# Shaping an antibody against a bacterial acyl carrier protein

The target, a bacterial acyl carrier protein: MSKKIFKTIELHGSKSGEISLCNLSNPYGIGSSDILSIGVALKKESGIDWKVHIPYENLKDLITALQEIEKNNT

The starting antibody Fv, heavy and light chains: VH: QVQLQESGPGLVKPSETLSLTCTVSGFSISKSALHWVRQAPGKGLEWLGVIANGKLTSYNTPFTSRLTISVDTSKNQFSLKLSSVTAADTAVYYCARKAIFDPDHWGQGTLVTVSS VL: EIVLTQSPDFQSVTPKEKVTITCRASQSVDDSLHWYQQKPDQSPKLLIKHTTIRDSGIPSRFSGSGSGTDFTLTINSLEAEDAATYYCQQLFKSPFTFGQGTKLEIK

Co-folded model of the target and the binder:
């Protein structure tokens, strides 16, 4: 498995927390498809507290849903 | 729905080739990572190797000269051949399918005894 | 080759207690560390994928934590059916090695 960090975002309201967006290659051994890993760390020095793995096939629908959520709640 | 079943001779003579087949259903061999794992009686799990997407193989270091993993997509099978066996190769042999968004699926295992 | 060392090798435990099992890697495996349960005469069963993610149908009393080289499997409020041998495996870099196993027995 290899990991490529696309972006880190400061976790609002935390002292040192962050949101991370990463590509994972071979995430479950050789032959597994690349995935997007979205992680949340409450303290970046303590590591990821929660993570989700997203198939890239779902990325367009996820972006659309997040844009609607932002429009309606901010 | 996903099923894996090991088959092959339960007894193999020293210096001969151990040959096992894993018969599969409910998934495509050409789009899967398929592993062989063994366990000597009373011992831990030992990873042997993988065939990924029907063609890419990787083997555990002690086995690189003796181990071949292959597929036969027309029979829904993938196979293990381990040459020049000794008593140290006596074990239960498992086949397994691993995927990122599916549960692991393992065969029930088959005991192979290496004895004269 | 990445060596995984589990601790303890064996533990006798009382039901409803909390149990922790550790897995230490000889080099970083990032979060590609997975936990299996094996009962006598049965195939291994995946419990935890990618350090923290329970596999489908795994009870919530099982949890995983750690990163890099130091990993922990925790069983909160042990049940009698949890008597088994537990293995960690890394899928970070071939060869995809297992730990030596940790056997849990009921007192």
């Amino acid at each position: 498995m290899s990991k490529k960090i696309f972006k880190t975002i400061e976790l609002h309201g935390s002292k040192s927390g962050e949101i991370s967006l990463c590509n994972l290659s071979n995430p479950y051994g050789i032959g597994s498809s690349d995935i997007l890993s979205i992680g949340v760390a409450l303290k970046k020095e303590s590591g990821i507290d929660w993570k989700v793995h997203i198939p890239y096939e779902n990325l367009k629908d996820l972006i659309t849903a997040l844009q609607e959520i932002e429009k309606n709640n901010t | 729905q996903v099923q894996l079943q090991e088959s092959g001779p339960g007894l193999v003579k020293p210096s001969e080739t151990l040959s096992l087949t894993c018969t599969v259903s409910g998934f495509s061999i050409s789009k899967s990572a398929l592993h062989w794992v063994r366990q000597a009686p009373g011992k831990g799990l030992e990873w042997l190797g993988v065939i990924a997407n029907g063609k890419l193989t990787s083997y555990n270091t002690p086995f690189t000269s003796r181990l071949t993993i292959s597929v036969d997509t027309s029979k829904n099978q993938f196979s293990l051949k381990l040459s020049s066996v000794t008593a140290a190769d006596t074990a239960v042999y498992y086949c397994a399918r691993k995927a990122i968004f599916d549960p692991d699926h393992w065969g029930q295992g088959t005991l192979v005894t290496v004895s004269s | 080759e990445i060596v995984l060392t589990q601790s303890p090798d064996f533990q006798s435990v009382t039901p409803k207690e909390k149990v922790t099992i550790t897995c230490r890697a000889s080099q970083s495996v990032d979060d590609s560390l997975h936990w299996y349960q094996q009962k006598p005469d049965q195939s291994p069963k995946l419990l935890i994928k990618h350090t923290t993610i329970r596999d489908s149908g795994i009870p919530s009393r099982f949890s995983g934590s750690g990163s890099g080289t130091d990993f922990t499997l925790t069983i909160n409020s042990l049940e009698a059916e949890d008597a088994a041998t537990y293995y960690c495996q890394q899928l970070f870099k071939s060869p995809f090695t297992f730990g030596q196993g940790t056997k849990l027995e009921i007192k």

The site includes the target's Met1, a loop from Pro27 to Ser32, and strand residues such as Ile35, Lys51 and His53. Antibody residues are marked heavy or light, and all others belong to the target. Numbering is sequential along each chain and follows no antibody scheme.

However plausible they look, the structures and binding effects here are computed, not measured. Each design is compared with its parent, the best design up to that point.

## Design 1

The edits are heavy Lys98 to Tyr, heavy Ala99 to Ser and light Phe92 to Tyr. In the parent, heavy Lys98 rests against Tyr28, heavy Ala99 grazes it, and light Phe92 holds Met1 through packing and a backbone hydrogen bond. Is this design a poorer binder?

Yes, it is predicted to be poorer. No reliable model of the complex emerges, so contacts cannot explain the loss. The parent stays.

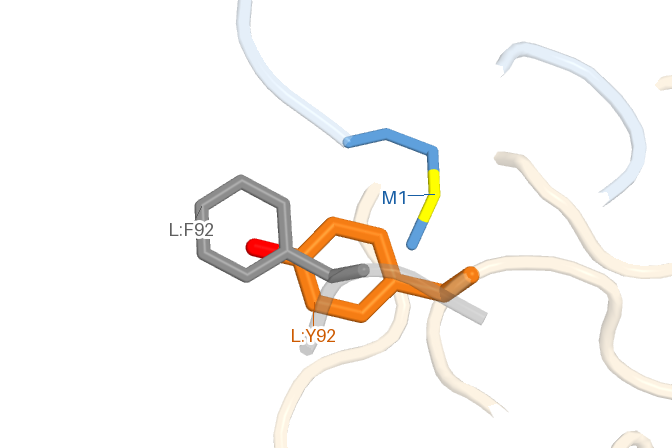
Light Phe92 to Tyr beside target Met1, with the old side chain gray, the new one orange and the target blue. Dashes in these pictures mark polar contacts in a single prediction; a bond that most other predictions lack is treated as absent in the text.

## Design 2

Light His50 touches Met1, Pro27 and His53. It hydrogen-bonds to the Pro27 backbone and, through its own backbone, to Lys51. What does light His50 to Phe do to affinity?

Predicted affinity increases, and this becomes the parent. The new ring lies against Pro27, Tyr28 and His53, and the bond to Lys51 survives. Light Ser32 now bonds to the Pro27 backbone, while heavy Ala52 loses its packing with Ile30. A nonpolar ring probably suits this cluster of target rings better than polar histidine does.

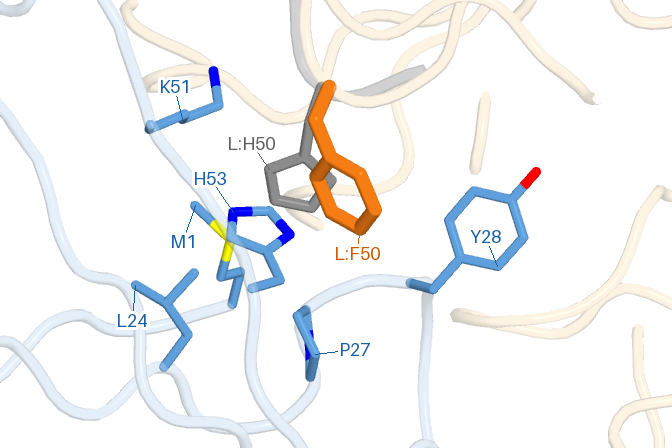
Light His50 to Phe among target Met1, Pro27, Tyr28, Lys51 and His53.

## Design 3

Light Asp31 forms a salt bridge with Lys51, light Lys49 leans on Tyr28, and light Phe50 meets Pro27, Tyr28 and His53. With light Asp31 to Thr, light Lys49 to Gly and light Phe50 to Tyr, does binding drop?

Yes, predicted binding drops sharply, and the edits are discarded. The bound arrangement is too uncertain to read. Removing a salt bridge, deleting a side chain or crowding in a hydroxyl could each be costly.

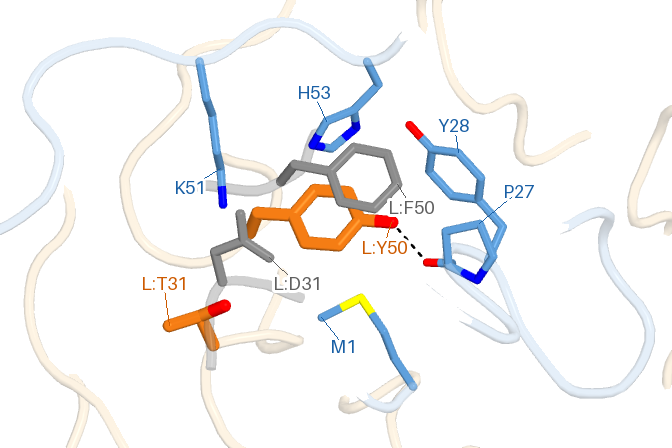
Light Phe50 to Tyr and light Asp31 to Thr, with target Pro27, Tyr28, Lys51 and His53.

## Design 4

This design combines heavy Ala33 to Ile, heavy Ser58 to Glu and heavy Ile100 to Val. Beforehand, heavy Ala33 has no lasting contact, heavy Ser58 just reaches Ile30, and heavy Ile100 touches target Pro27, Ser32 and Ile35. How does its affinity compare with the parent's?

It is predicted to outperform the parent, and all three edits carry forward. Heavy Ile33 reaches target Ser32, heavy Glu58 lies against Ile30, and heavy Val100 covers Pro27, Tyr28 and Ile35. Light Ile53 gains His53, though Tyr28 loses its contacts with heavy Asp104 and light His34. The two longer side chains may fill space along the target loop, but no single edit can take the credit.

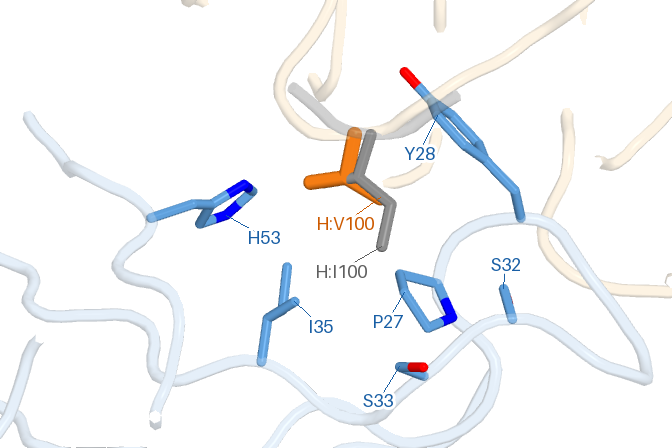
Heavy Ile100 to Val near target Pro27, Tyr28, Ser32 and Ile35.

## Design 5

Light Thr52 only brushes Lys51. Does light Thr52 to Ile make a stronger binder or a weaker one?

A stronger one, by prediction, and it becomes the parent. Isoleucine settles against Trp50 and Lys51, although light Asp30 lets go of Met1 and its salt bridge with Lys3. The gain likely comes from covering nonpolar surface on the tryptophan and the lysine's hydrocarbon stem.

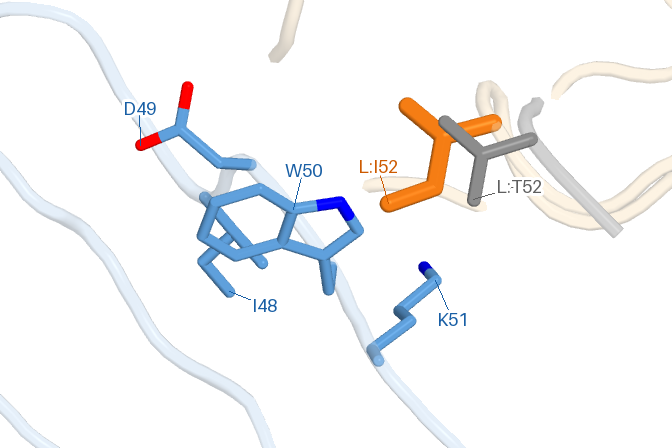
Light Thr52 to Ile alongside target Ile48, Asp49, Trp50 and Lys51.

## Design 6

Heavy Ile33 touches target Ser32, and light Phe50 now nestles among Met1, Leu24, Pro27, Tyr28 and His53. How does a design with heavy Ile33 to Ala and light Phe50 to His fare?

It fares worse in the prediction and is set aside. Heavy Ala33 merely skims Ile30. Light His50 recovers its hydrogen bond to Pro27 but no longer packs against Leu24 or Pro27, and heavy Val100 loses Pro27 and Ile35. The restored bond apparently cannot repay the lost packing.

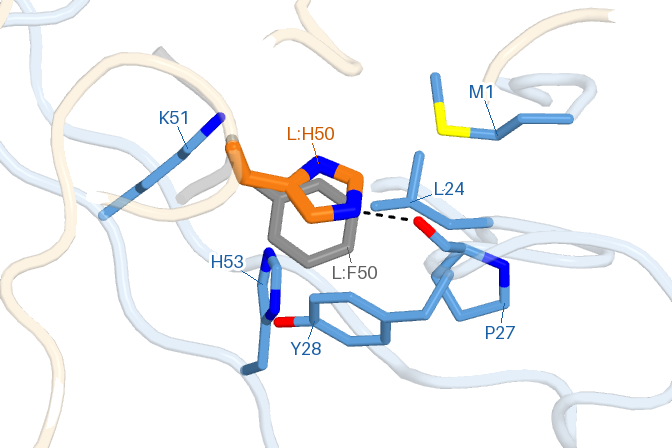
Light Phe50 to His with target Met1, Leu24, Pro27, Tyr28 and His53.

## Design 7

Light Ile53 sits against Lys51 and His53. Does light Ile53 to Pro give a poorer binder?

Yes, a far poorer one is predicted, so isoleucine stays. Proline keeps Lys51 but loses His53. That change alone seems small for so large a fall; proline may also strain the loop, since it restricts the backbone and lacks an amide hydrogen.

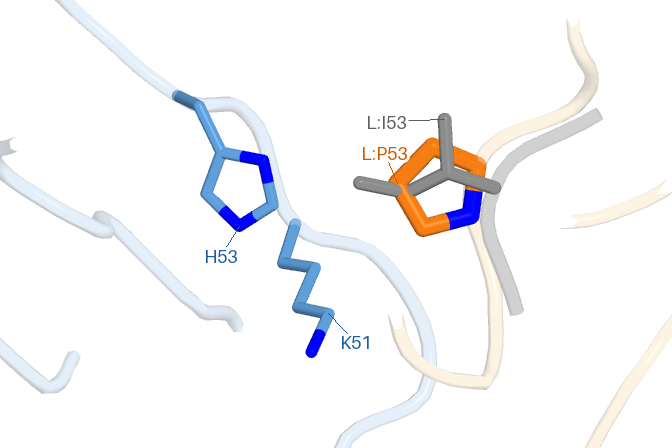
Light Ile53 to Pro beside target Lys51 and His53.

## Design 8

Light Ile53 to Asp puts a negative charge where isoleucine meets Lys51 and His53. What is the effect on affinity?

Computed affinity decreases, and the parent stands. Aspartate hardly reaches either residue and forms no salt bridge. Light Ile52 also loses Trp50, and heavy Val100 loses Ile35. Despite the nearby lysine, this position seems to need nonpolar bulk.

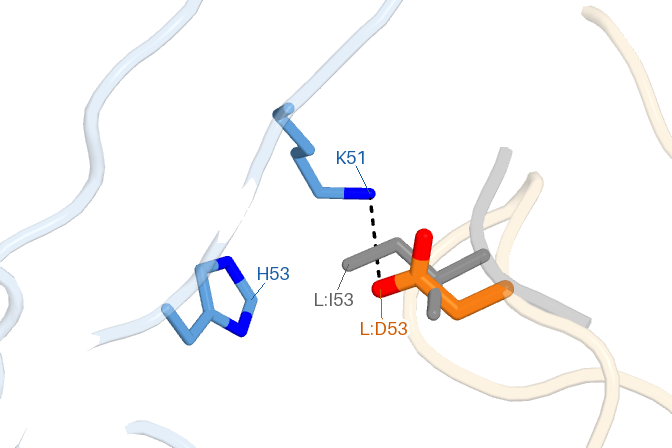
Light Ile53 to Asp beside target Lys51 and His53.

## Design 9

The edits are heavy Ala52 to Val, heavy Leu56 to Asn and light Phe50 to His. Heavy Ala52 grazes Ile30 and Gly31, heavy Leu56 rests on Ile30, and light Phe50 occupies the patch around Pro27 and Tyr28. Does binding drop?

Yes, modelled binding drops, and none is kept. Heavy Val52 gains packing with Ile30, but heavy Asn56 makes no stable contact. Light His50 adds hydrogen bonds while losing Leu24. Histidine already looks less favorable there, and removing leucine from Ile30 may add to the cost.

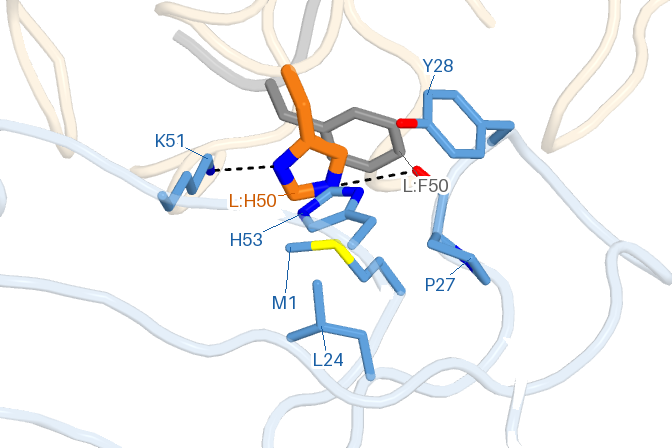
Light Phe50 to His amid target Leu24, Pro27, Tyr28, Lys51 and His53.

## Design 10

Light Ser32 lies against Met1. How does light Ser32 to Lys compare with the parent in affinity?

It is expected to fall short, so serine remains. Lysine hydrogen-bonds to Ser2 and the backbones of Ser25 and Asn26, and it touches Leu24. However, light Phe92 loses both its packing and its backbone bond with Met1. The long side chain probably displaces the target's N-terminus, at a cost the new bonds do not cover.

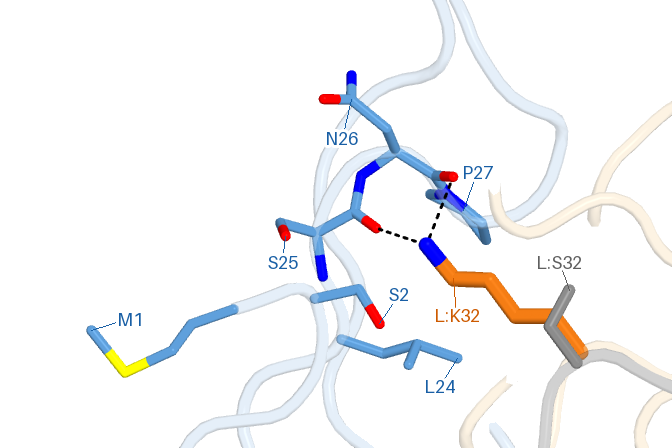
Light Ser32 to Lys with target Met1, Ser2, Leu24, Ser25 and Asn26.

## Design 11

Heavy Ile33 contacts target Ser32, while heavy Ala99 scarcely meets Tyr28. With heavy Ile33 to Leu and heavy Ala99 to Glu, is the binder stronger or weaker?

It is predicted to be stronger and becomes the parent. Heavy Leu33 spreads across target Tyr28, Gly31 and Ser32, whereas heavy Glu99 still only grazes Tyr28. Leucine branches farther from the backbone and may fit the loop better, though either edit could contribute.

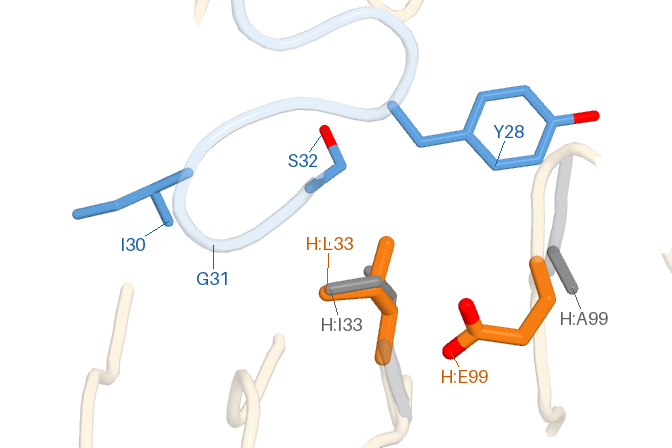
Heavy Ile33 to Leu and heavy Ala99 to Glu near target Tyr28, Ile30, Gly31 and Ser32.

## Design 12

Heavy Glu99 has only a glancing contact with Tyr28. How does heavy Glu99 to Ser fare?

It is computed to fare worse, so glutamate stays. Serine makes the same faint contact, leaving the result unexplained by the interface. Glutamate might help through longer-range electrostatics or by supporting the shape of its own loop.

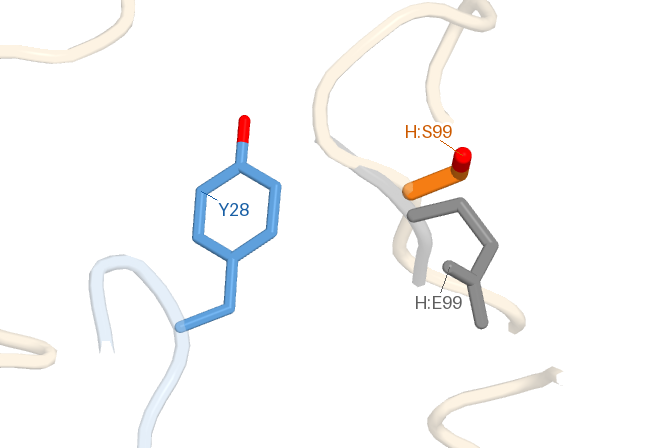
Heavy Glu99 to Ser next to target Tyr28.

## Design 13

Here heavy Glu99 to Ala joins heavy Val100 to Ile and light Ser32 to Glu. In the parent, heavy Glu99 brushes Tyr28, heavy Val100 covers Pro27, Tyr28 and Ile35, and light Ser32 touches Met1. Is this a poorer binder?

Yes, it is predicted to be much poorer and is dropped. Heavy Ala99 still brushes Tyr28, heavy Ile100 adds target Ser32, and light Glu32 adds Pro27, while heavy Leu33 loses Gly31. These contacts hardly explain so large a decline. Losing heavy Glu99 probably hurts, as might burying a charge near Met1.

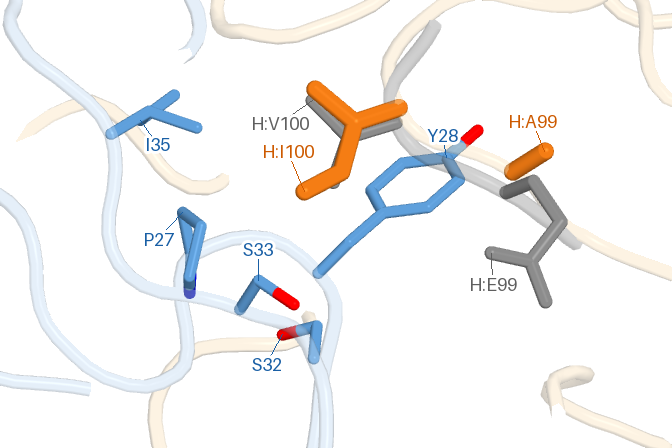
Heavy Val100 to Ile and heavy Glu99 to Ala with target Pro27, Tyr28, Ser32 and Ile35.

## Design 14

Light Asp30 skims Met1 and Lys3, light Ile52 rests on Trp50 and Lys51, and light Phe92 holds Met1. What happens to affinity with light Asp30 to Ile, light Ile52 to Asn and light Phe92 to Met?

Predicted affinity decreases, leaving the parent in place. Light Ile30 packs against Met1 and Lys3, and light Met92 preserves the hold on Met1. Light Asn52 trades its packing for a hydrogen bond to Lys51, and light Ile53 loses His53. Reduced nonpolar cover on this strand is a plausible cause, though the edits are not separated.

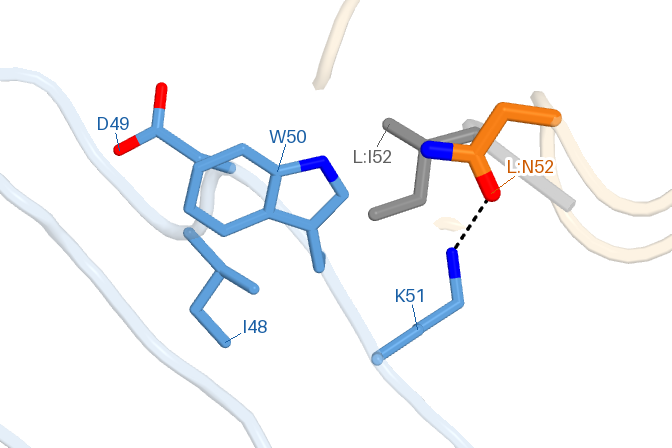
Light Ile52 to Asn alongside target Ile48, Asp49, Trp50 and Lys51.

## Design 15

Heavy Leu33 spans target Tyr28, Gly31 and Ser32, heavy Glu99 grazes Tyr28, and light Phe96 lies on Gly29. With heavy Leu33 to Ile, heavy Glu99 to Val and light Phe96 to Tyr, does binding drop?

Yes, computed binding drops, and the parent remains. Light Tyr96 adds a hydrogen bond to the backbone of target Ile30, but heavy Ile33 misses Tyr28, heavy Val99 hardly reaches it, and heavy Val100 loses Pro27. Thinner packing and the missing glutamate may outweigh the new bond.

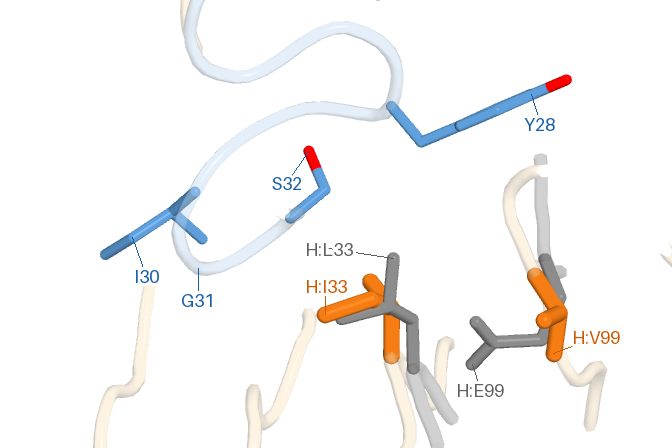
Heavy Leu33 to Ile and heavy Glu99 to Val near target Tyr28, Ile30, Gly31 and Ser32.

## What does this target want from a binder?

Design 11 is the best overall, predicted to bind far better than the start. It carries heavy Leu33, Glu58, Glu99 and Val100, with light Phe50 and Ile52.

Its sequence: VH: QVQLQESGPGLVKPSETLSLTCTVSGFSISKSLLHWVRQAPGKGLEWLGVIANGKLTEYNTPFTSRLTISVDTSKNQFSLKLSSVTAADTAVYYCARKEVFDPDHWGQGTLVTVSS VL: EIVLTQSPDFQSVTPKEKVTITCRASQSVDDSLHWYQQKPDQSPKLLIKFTIIRDSGIPSRFSGSGSGTDFTLTINSLEAEDAATYYCQQLFKSPFTFGQGTKLEIK

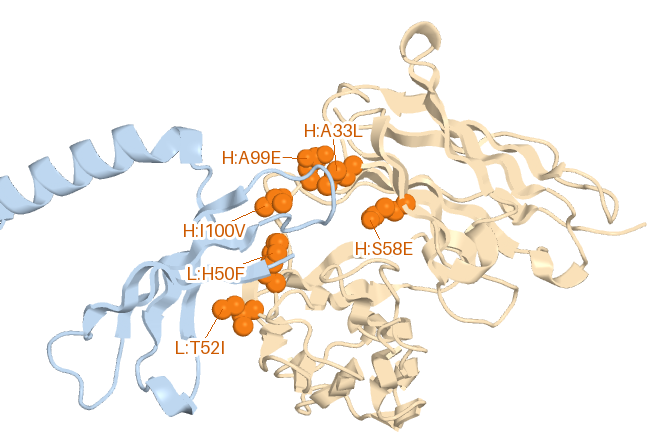
The final complex, with the target pale blue, the binder pale orange and side chains that differ from the start as orange spheres.

The predictions favor close nonpolar packing: phenylalanine at light 50 against Pro27, Tyr28 and His53, and isoleucines at light 52 and 53 along the Trp50 to His53 strand. Light Asp31 supplies salt bridges to Lys3 and Lys51, while a small serine at light 32 appears to leave room for light Phe92 to hold Met1.

On the heavy chain, the favored design lines the target loop with heavy Leu33, Leu56, Glu58 and Val100, though none is tested alone, and heavy Phe101 covers Ile35 and His53 to Pro55. Glutamate is preferred at heavy 99 despite minimal contact.

The predictions discourage proline or aspartate at light 53, long charged residues at light 32, and giving up packing at light 50 or 52 for extra hydrogen bonds.